# Side-chain swaps in a nanobody against primosomal replication protein N

The target is primosomal replication protein N from Thermithiobacillus, and the binder is a 115-residue nanobody.

Target sequence: MPNAGLDTNLTHLGGIIAQVDPVRYTPAGKIVHGFVLEHRSVLLEAGLPRHSHCRIRVVAIDLAPEQLALIQPQTGVVVSGFLARERVGRENRLVLHAQAVRAAQGKSV

Starting nanobody: QVQLQESGGGLVQAGGSLRLSCAVSGITVSTAIMYWYRQAPGKQRELVAIIYPRGKTSYADSAKGRFTISRDNTKNTVYLQMDNLKPEDTAVYYCNAQEGSNNYWGQGTQVTVSS

Co-folded model of the target and the binder:
Amino acid sequence: MPNAGLDTNLTHLGGIIAQVDPVRYTPAGKIVHGFVLEHRSVLLEAGLPRHSHCRIRVVAIDLAPEQLALIQPQTGVVVSGFLARERVGRENRLVLHAQAVRAAQGKSV
Amino acid sequence: QVQLQESGGGLVQAGGSLRLSCAVSGITVSTAIMYWYRQAPGKQRELVAIIYPRGKTSYADSAKGRFTISRDNTKNTVYLQMDNLKPEDTAVYYCNAQEGSNNYWGQGTQVTVSS
Repeated sequence: MPNAGLDTNLTHLGGIIAQVDPVRYTPAGKIVHGFVLEHRSVLLEAGLPRHSHCRIRVVAIDLAPEQLALIQPQTGVVVSGFLARERVGRENRLVLHAQAVRAAQGKSV
Repeated sequence: QVQLQESGGGLVQAGGSLRLSCAVSGITVSTAIMYWYRQAPGKQRELVAIIYPRGKTSYADSAKGRFTISRDNTKNTVYLQMDNLKPEDTAVYYCNAQEGSNNYWGQGTQVTVSS
């Protein structure tokens, strides 16, 4: 039963880029872009409005030039990708690995 | 204080060449992502070329094969060599440095290509 949904790991998150890291490199020499995505919205939960606010670190590898132009503080984007744990120094944290980054098409908040 | 100052623009005939310079102070060009952008009248600013801290380069399709970004770390200066210039290359060219969340822009230098 490998397709019973246990392999599903897909996140779509819209927000404003709050912080951009200096670039890093993989051992293979690929360029790693890191940034913080801040999400704010009002969503329905059990039929009631809930303010949703979160910040998550995003990593993206080998962005095309047009996607790189979006990675600036205060830029609205939607990131699609998967969640994974990343060890940074002695810390473990949940990171969104971007498979796509696109400009936000409407209001975000 | 970080400053970026472009130079080398001017008027050139189609098919000619120009070399733009971006002199940088206040940060080290080899620790930043360095960009060249351009903006023609009535158009949106567009990316032209990128040089990354380790020296990898990338180009917009309109610049590939004609333009070369390079860097001289001892002079803390970034260059854009522009060859086989066309009238559609006429624009103000801007140097831009991105160091993490910090983003710095030059004042721009005018390039005008006559037919």

The site spans target strands (Q19, V20, Y25, I31, H33), a helical stretch (P65, E66, L68, A69) and loops (V23, I71, Q72, P73). Numbering is sequential along each chain and follows no antibody scheme. Every structure and binding effect here is computed, not measured.

Each candidate makes swaps in the template, the best nanobody so far, and is compared with it.

## 1. G100Y

G100 in CDR3 only grazes target V20, D21 and P22. How should G100Y affect complex formation?

Complex formation is predicted to be disfavoured. No reliable binding pose emerges, perhaps because a ring needs more room than glycine leaves. The starting design remains the template.

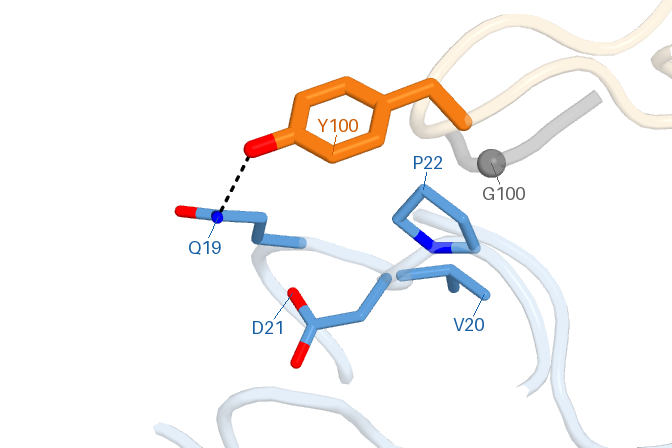
G100Y near target V20, D21 and P22, with the old side chain gray, the new one orange and target residues blue. Only one of the repeated predictions is pictured each time, with dashes for its possible hydrogen bonds; only those that persist from model to model count as bonds in the text.

## 2. S101I + N103R

In CDR3, S101 hydrogen-bonds to the backbone of target V20, and N103 to target Q72. Suppose S101I + N103R were introduced: what would happen to binding?

It would probably weaken, and the pose is uncertain. Isoleucine lacks serine's hydroxyl and arginine is much longer than asparagine, so either could be responsible.

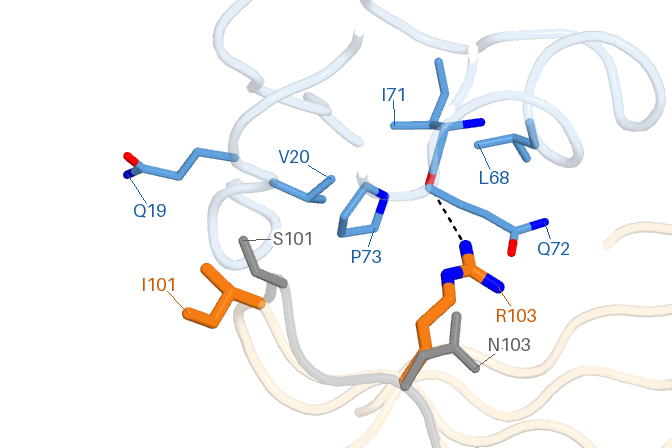
S101I + N103R with target V20, I71, Q72 and P73.

## 3. P53S

P53 in CDR2 rests against target V23. Does the nanobody bind better with P53S?

No, it is predicted to bind worse, with no dependable pose. Serine may give up both a nonpolar contact and proline's restraint on the loop.

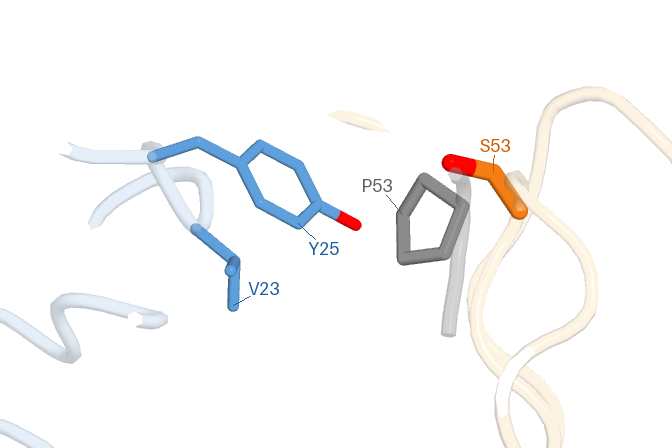
P53S beside target V23 and Y25.

## 4. G100M + N103Q

G100 skims target V20 to P22, while N103 hydrogen-bonds to target Q72. What does G100M + N103Q do to complex formation?

The prediction is unfavourable, and the pose is unresolved. Both swaps enlarge CDR3 side chains, which may crowd the site, but their effects cannot be separated.

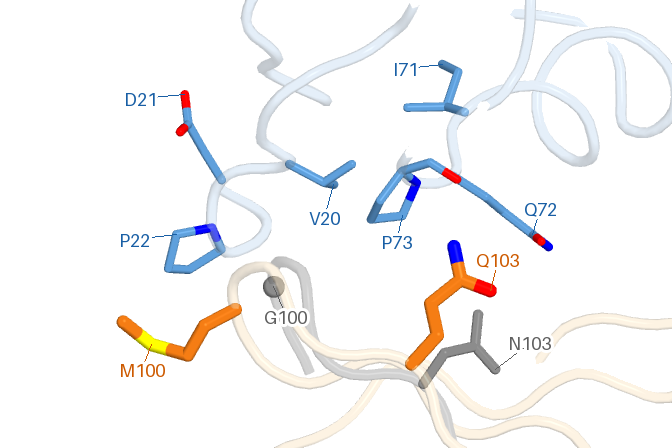
G100M + N103Q with target V20, D21, P22 and Q72.

## 5. R54K + S101T

R54 in CDR2 lies against target Y25 and makes a backbone hydrogen bond to it, while S101 bonds to target V20. What would R54K + S101T do to binding?

It would probably weaken. Although the charge and the hydroxyl survive, no convincing pose results, suggesting that shape matters at one or both positions.

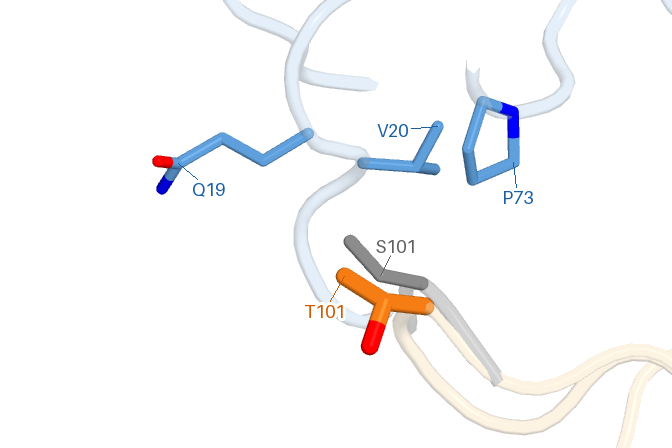
S101T near target Q19, V20 and P73.

## 6. P53A

The template's P53 contacts target V23. Does P53A improve binding?

No, predicted binding is worse and the pose uncertain. Nonpolar alanine loses out as serine did, so proline's ring or rigidity is probably what counts.

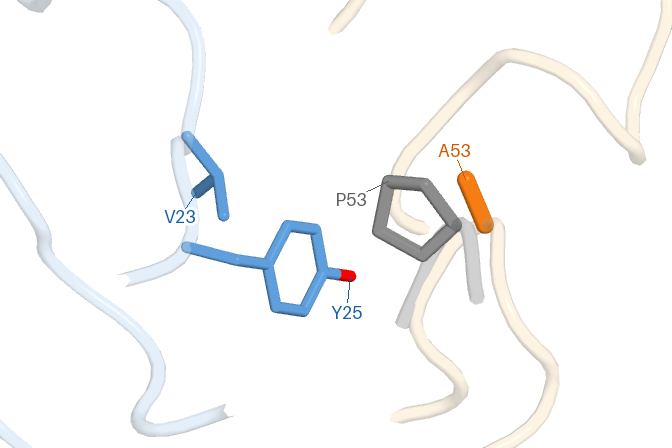
P53A beside target V23 and Y25.

## 7. S101K

S101 engages the backbone of target V20 through its own backbone and its hydroxyl. How should S101K affect complex formation?

Complex formation is predicted to be disfavoured, with no trustworthy pose. A long, charged lysine probably cannot replace a short hydroxyl so close to the target's main chain. The template is still the starting design.

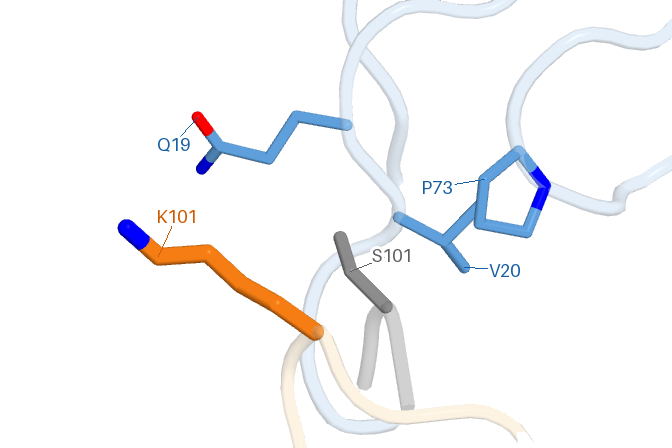
S101K near target Q19, V20 and P73.

## 8. I50F

I50 in CDR2 only brushes target P65 and L68. Suppose it became phenylalanine: what would happen to binding?

It would likely improve greatly. F50 packs against target P65, and neighbouring residues engage the helix: binder Y35 meets target A69, binder Y37 hydrogen-bonds to the A69 backbone, and binder L47 reaches target E66.

The ring seems to fill an underused nonpolar space. That apparently outweighs losing binder I33's contact with target V23, R54's backbone bond to target Y25 and binder K56's salt bridge with target D62. This candidate becomes the template.

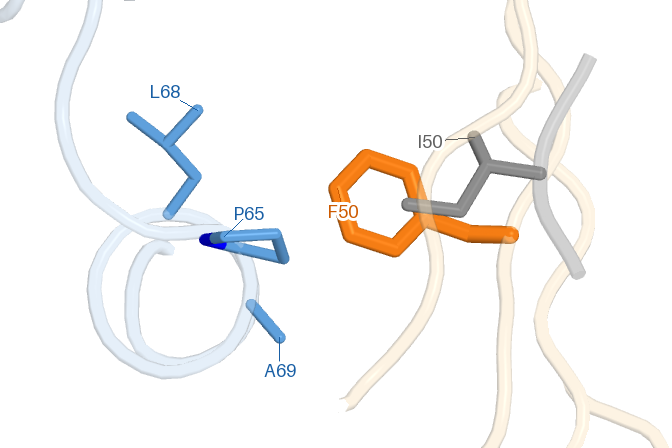
I50F against target P65, L68 and A69.

## 9. R54W + N96T

R54 still lies against target Y25, and N96 in CDR3 hydrogen-bonds to target Q72. Is binding better with R54W + N96T?

No, it is predicted to be far worse, without a reliable pose. Tryptophan may fit poorly, or the shorter threonine may miss Q72.

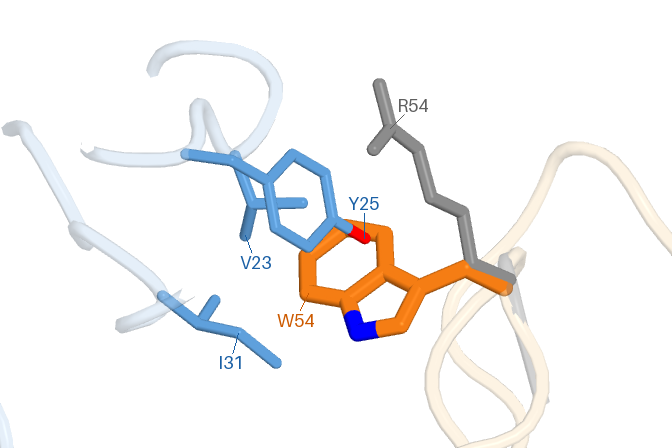
R54W, laid onto the template's pose, with target V23, Y25 and I31.

## 10. R54N

R54's contact is with target Y25. What does R54N alone do to complex formation?

It is predicted to be strongly disfavoured, and the pose is unresolved. Arginine's length and flat, charged tip suit an aromatic neighbour, and asparagine probably cannot match that fit.

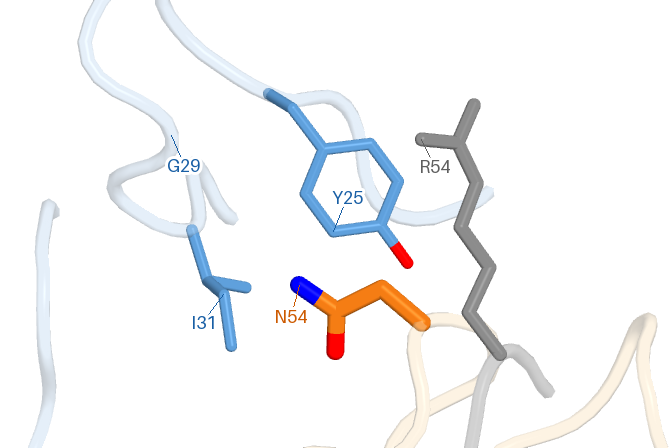
R54N with target Y25, G29 and I31.

## 11. N103S

N103 hydrogen-bonds to target Q72 and touches target P73. What would happen to binding with N103S?

It would likely improve. Serine keeps both contacts, and binder Q98 gains a hydrogen bond to Q72. A smaller polar residue may let CDR3 settle better against this target loop. N103S joins I50F in the template.

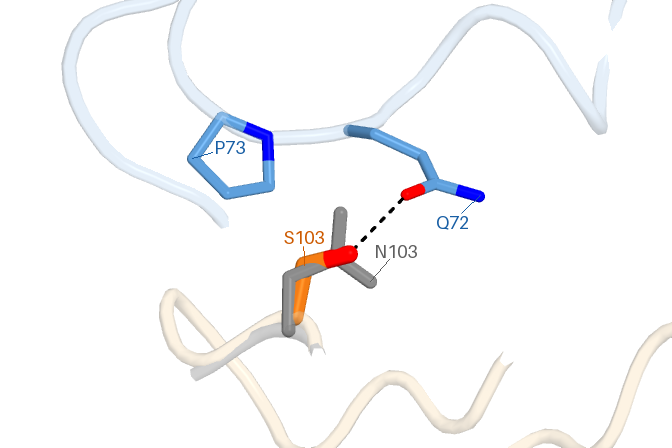
N103S beside target Q72 and P73.

## 12. R54M + S101F

R54 leans on target Y25, and S101 bonds to the backbone of target V20. Does the nanobody bind better with R54M + S101F?

No, far worse by prediction, with no credible pose. Losing the charge, trading the hydroxyl for a bulky ring, or both could explain it.

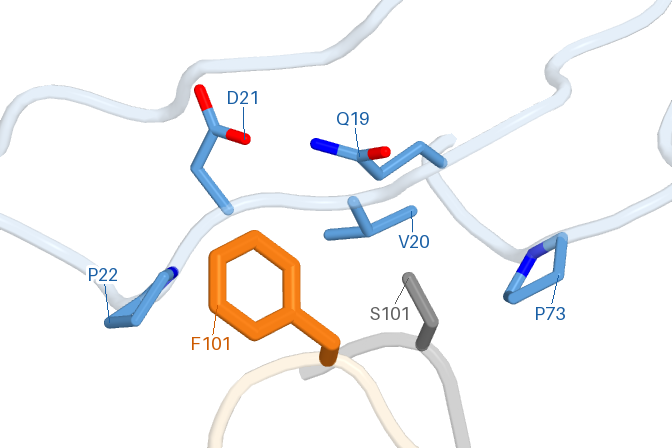
S101F near target V20, D21, P22 and P73.

## 13. Y59F

Y59 in CDR2 makes only glancing contact with target P65. How should Y59F affect complex formation?

It is predicted to leave complex formation essentially unaffected. Phenylalanine is just as peripheral, so the hydroxyl seems to add little. The template keeps Y59.

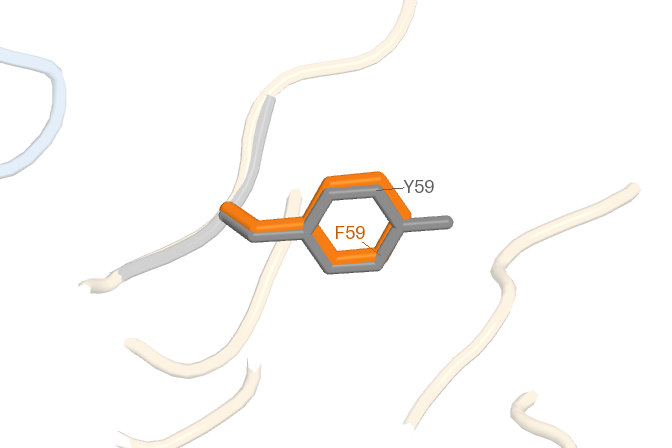
Y59F, with no target residue close enough to be drawn.

## 14. S58L + Q98L

S58 in CDR2 touches target P65. Q98 in CDR3 hydrogen-bonds to the backbone of target I71 and both bonds to and rests on target Q72. Suppose S58L + Q98L were introduced: what would binding do?

It would likely improve. L58 packs against P65 and L98 against target P73, although Q98's hydrogen bonds vanish, as does one from binder Y37 to Q72. Leucine plausibly suits the nonpolar proline rings, but neither swap can be credited alone. Both enter the template.

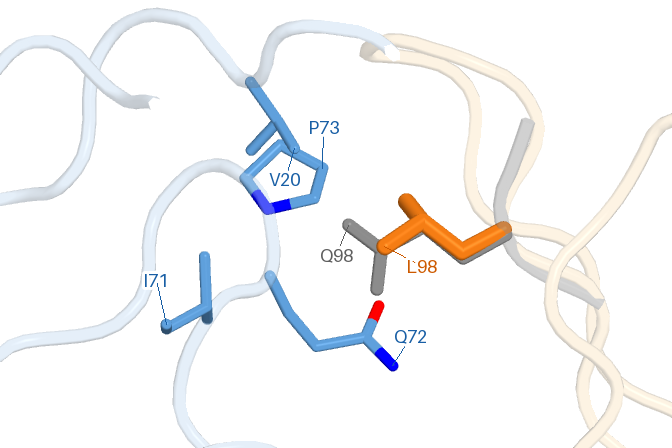
Q98L with target V20, I71, Q72 and P73.

## 15. Y35R

Y35 in CDR1 sits against target A69. Does Y35R improve binding?

No, predicted binding is far worse. R35 hydrogen-bonds to target Q72, but binder N96 loses its own bond there, and F50 shifts from target P65 to A69. New contacts from binder I33 and Y37 do not compensate. A charge here probably disturbs the aromatic packing on the helix.

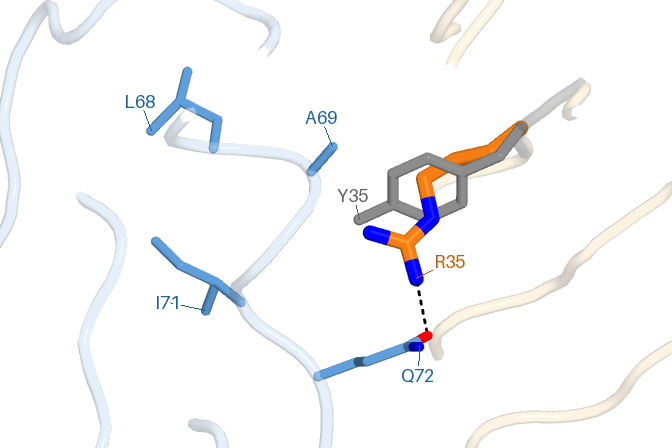
Y35R with target L68, A69, I71 and Q72.

## 16. Y35R + Y52E

Y35 contacts target A69, while Y52 in CDR2 covers target V23, I31 and H33 and hydrogen-bonds to H33. What does Y35R + Y52E do to complex formation?

It is predicted to be strongly disfavoured. R35 bonds to the backbone of target I71. E52 bonds to target Y25 and touches I31, but leaves V23 and H33, and F50 again loses target P65. Since Y35R alone is already very costly, Y52E's share is unclear.

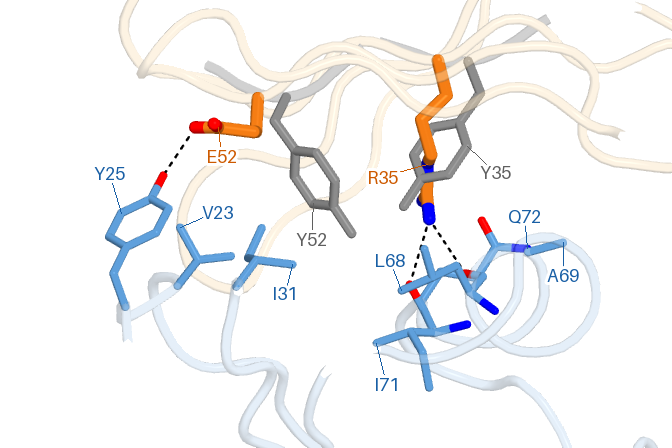
Y35R + Y52E with target V23, Y25, I31, A69 and I71.

## 17. L98H

L98 rests on target P73. What would happen to binding with L98H?

Probably little change at all. H98 touches target V20, Q72 and P73, and binder G100 gains a backbone bond to V20. However, S101's bond to V20 and S103's contact with P73 disappear. These and other shifts appear to cancel, and the template keeps L98.

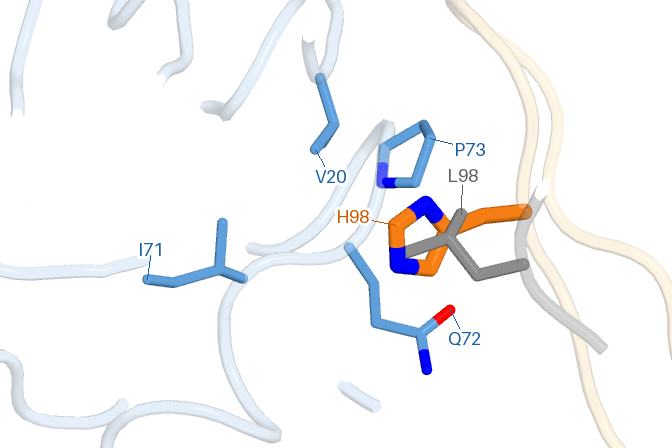
L98H with target V20, I71, Q72 and P73.

## What this target wants

The best design is candidate 14, carrying I50F + S58L + Q98L + N103S. It is predicted to bind far better than the start, with a confidently modelled interface.

Final nanobody: QVQLQESGGGLVQAGGSLRLSCAVSGITVSTAIMYWYRQAPGKQRELVAFIYPRGKTLYADSAKGRFTISRDNTKNTVYLQMDNLKPEDTAVYYCNALEGSNSYWGQGTQVTVSS

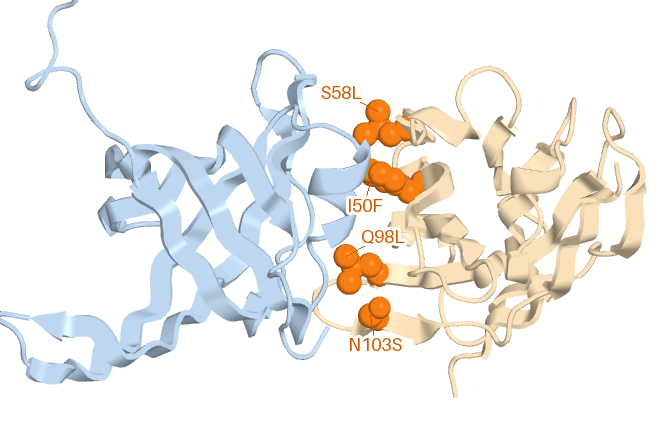
The final complex, with the target pale blue, the binder pale orange and side chains that differ from the start as orange spheres.

The predictions favour aromatic and nonpolar cover on the target helix. Binder F50, the clearest single gain, lies on target P65 and L68, supported by binder Y35, Y37, L47 and L58. On the target's strand side, they favour keeping P53 and R54, with binder Y52 spanning target V23, I31 and H33.

In CDR3, they favour glycine at 100 and small polar residues nearby: S101 for the backbone of target V20, and S103 alongside N96 for target Q72. Leucine and histidine serve about equally at binder position 98, by target P73, and binder position 59 tolerates losing its hydroxyl.

The predictions argue against arginine at binder position 35, large side chains at 100 or 101, and giving up P53 or R54. Extra hydrogen bonds appear to be a poor trade when they cost packing on the helix.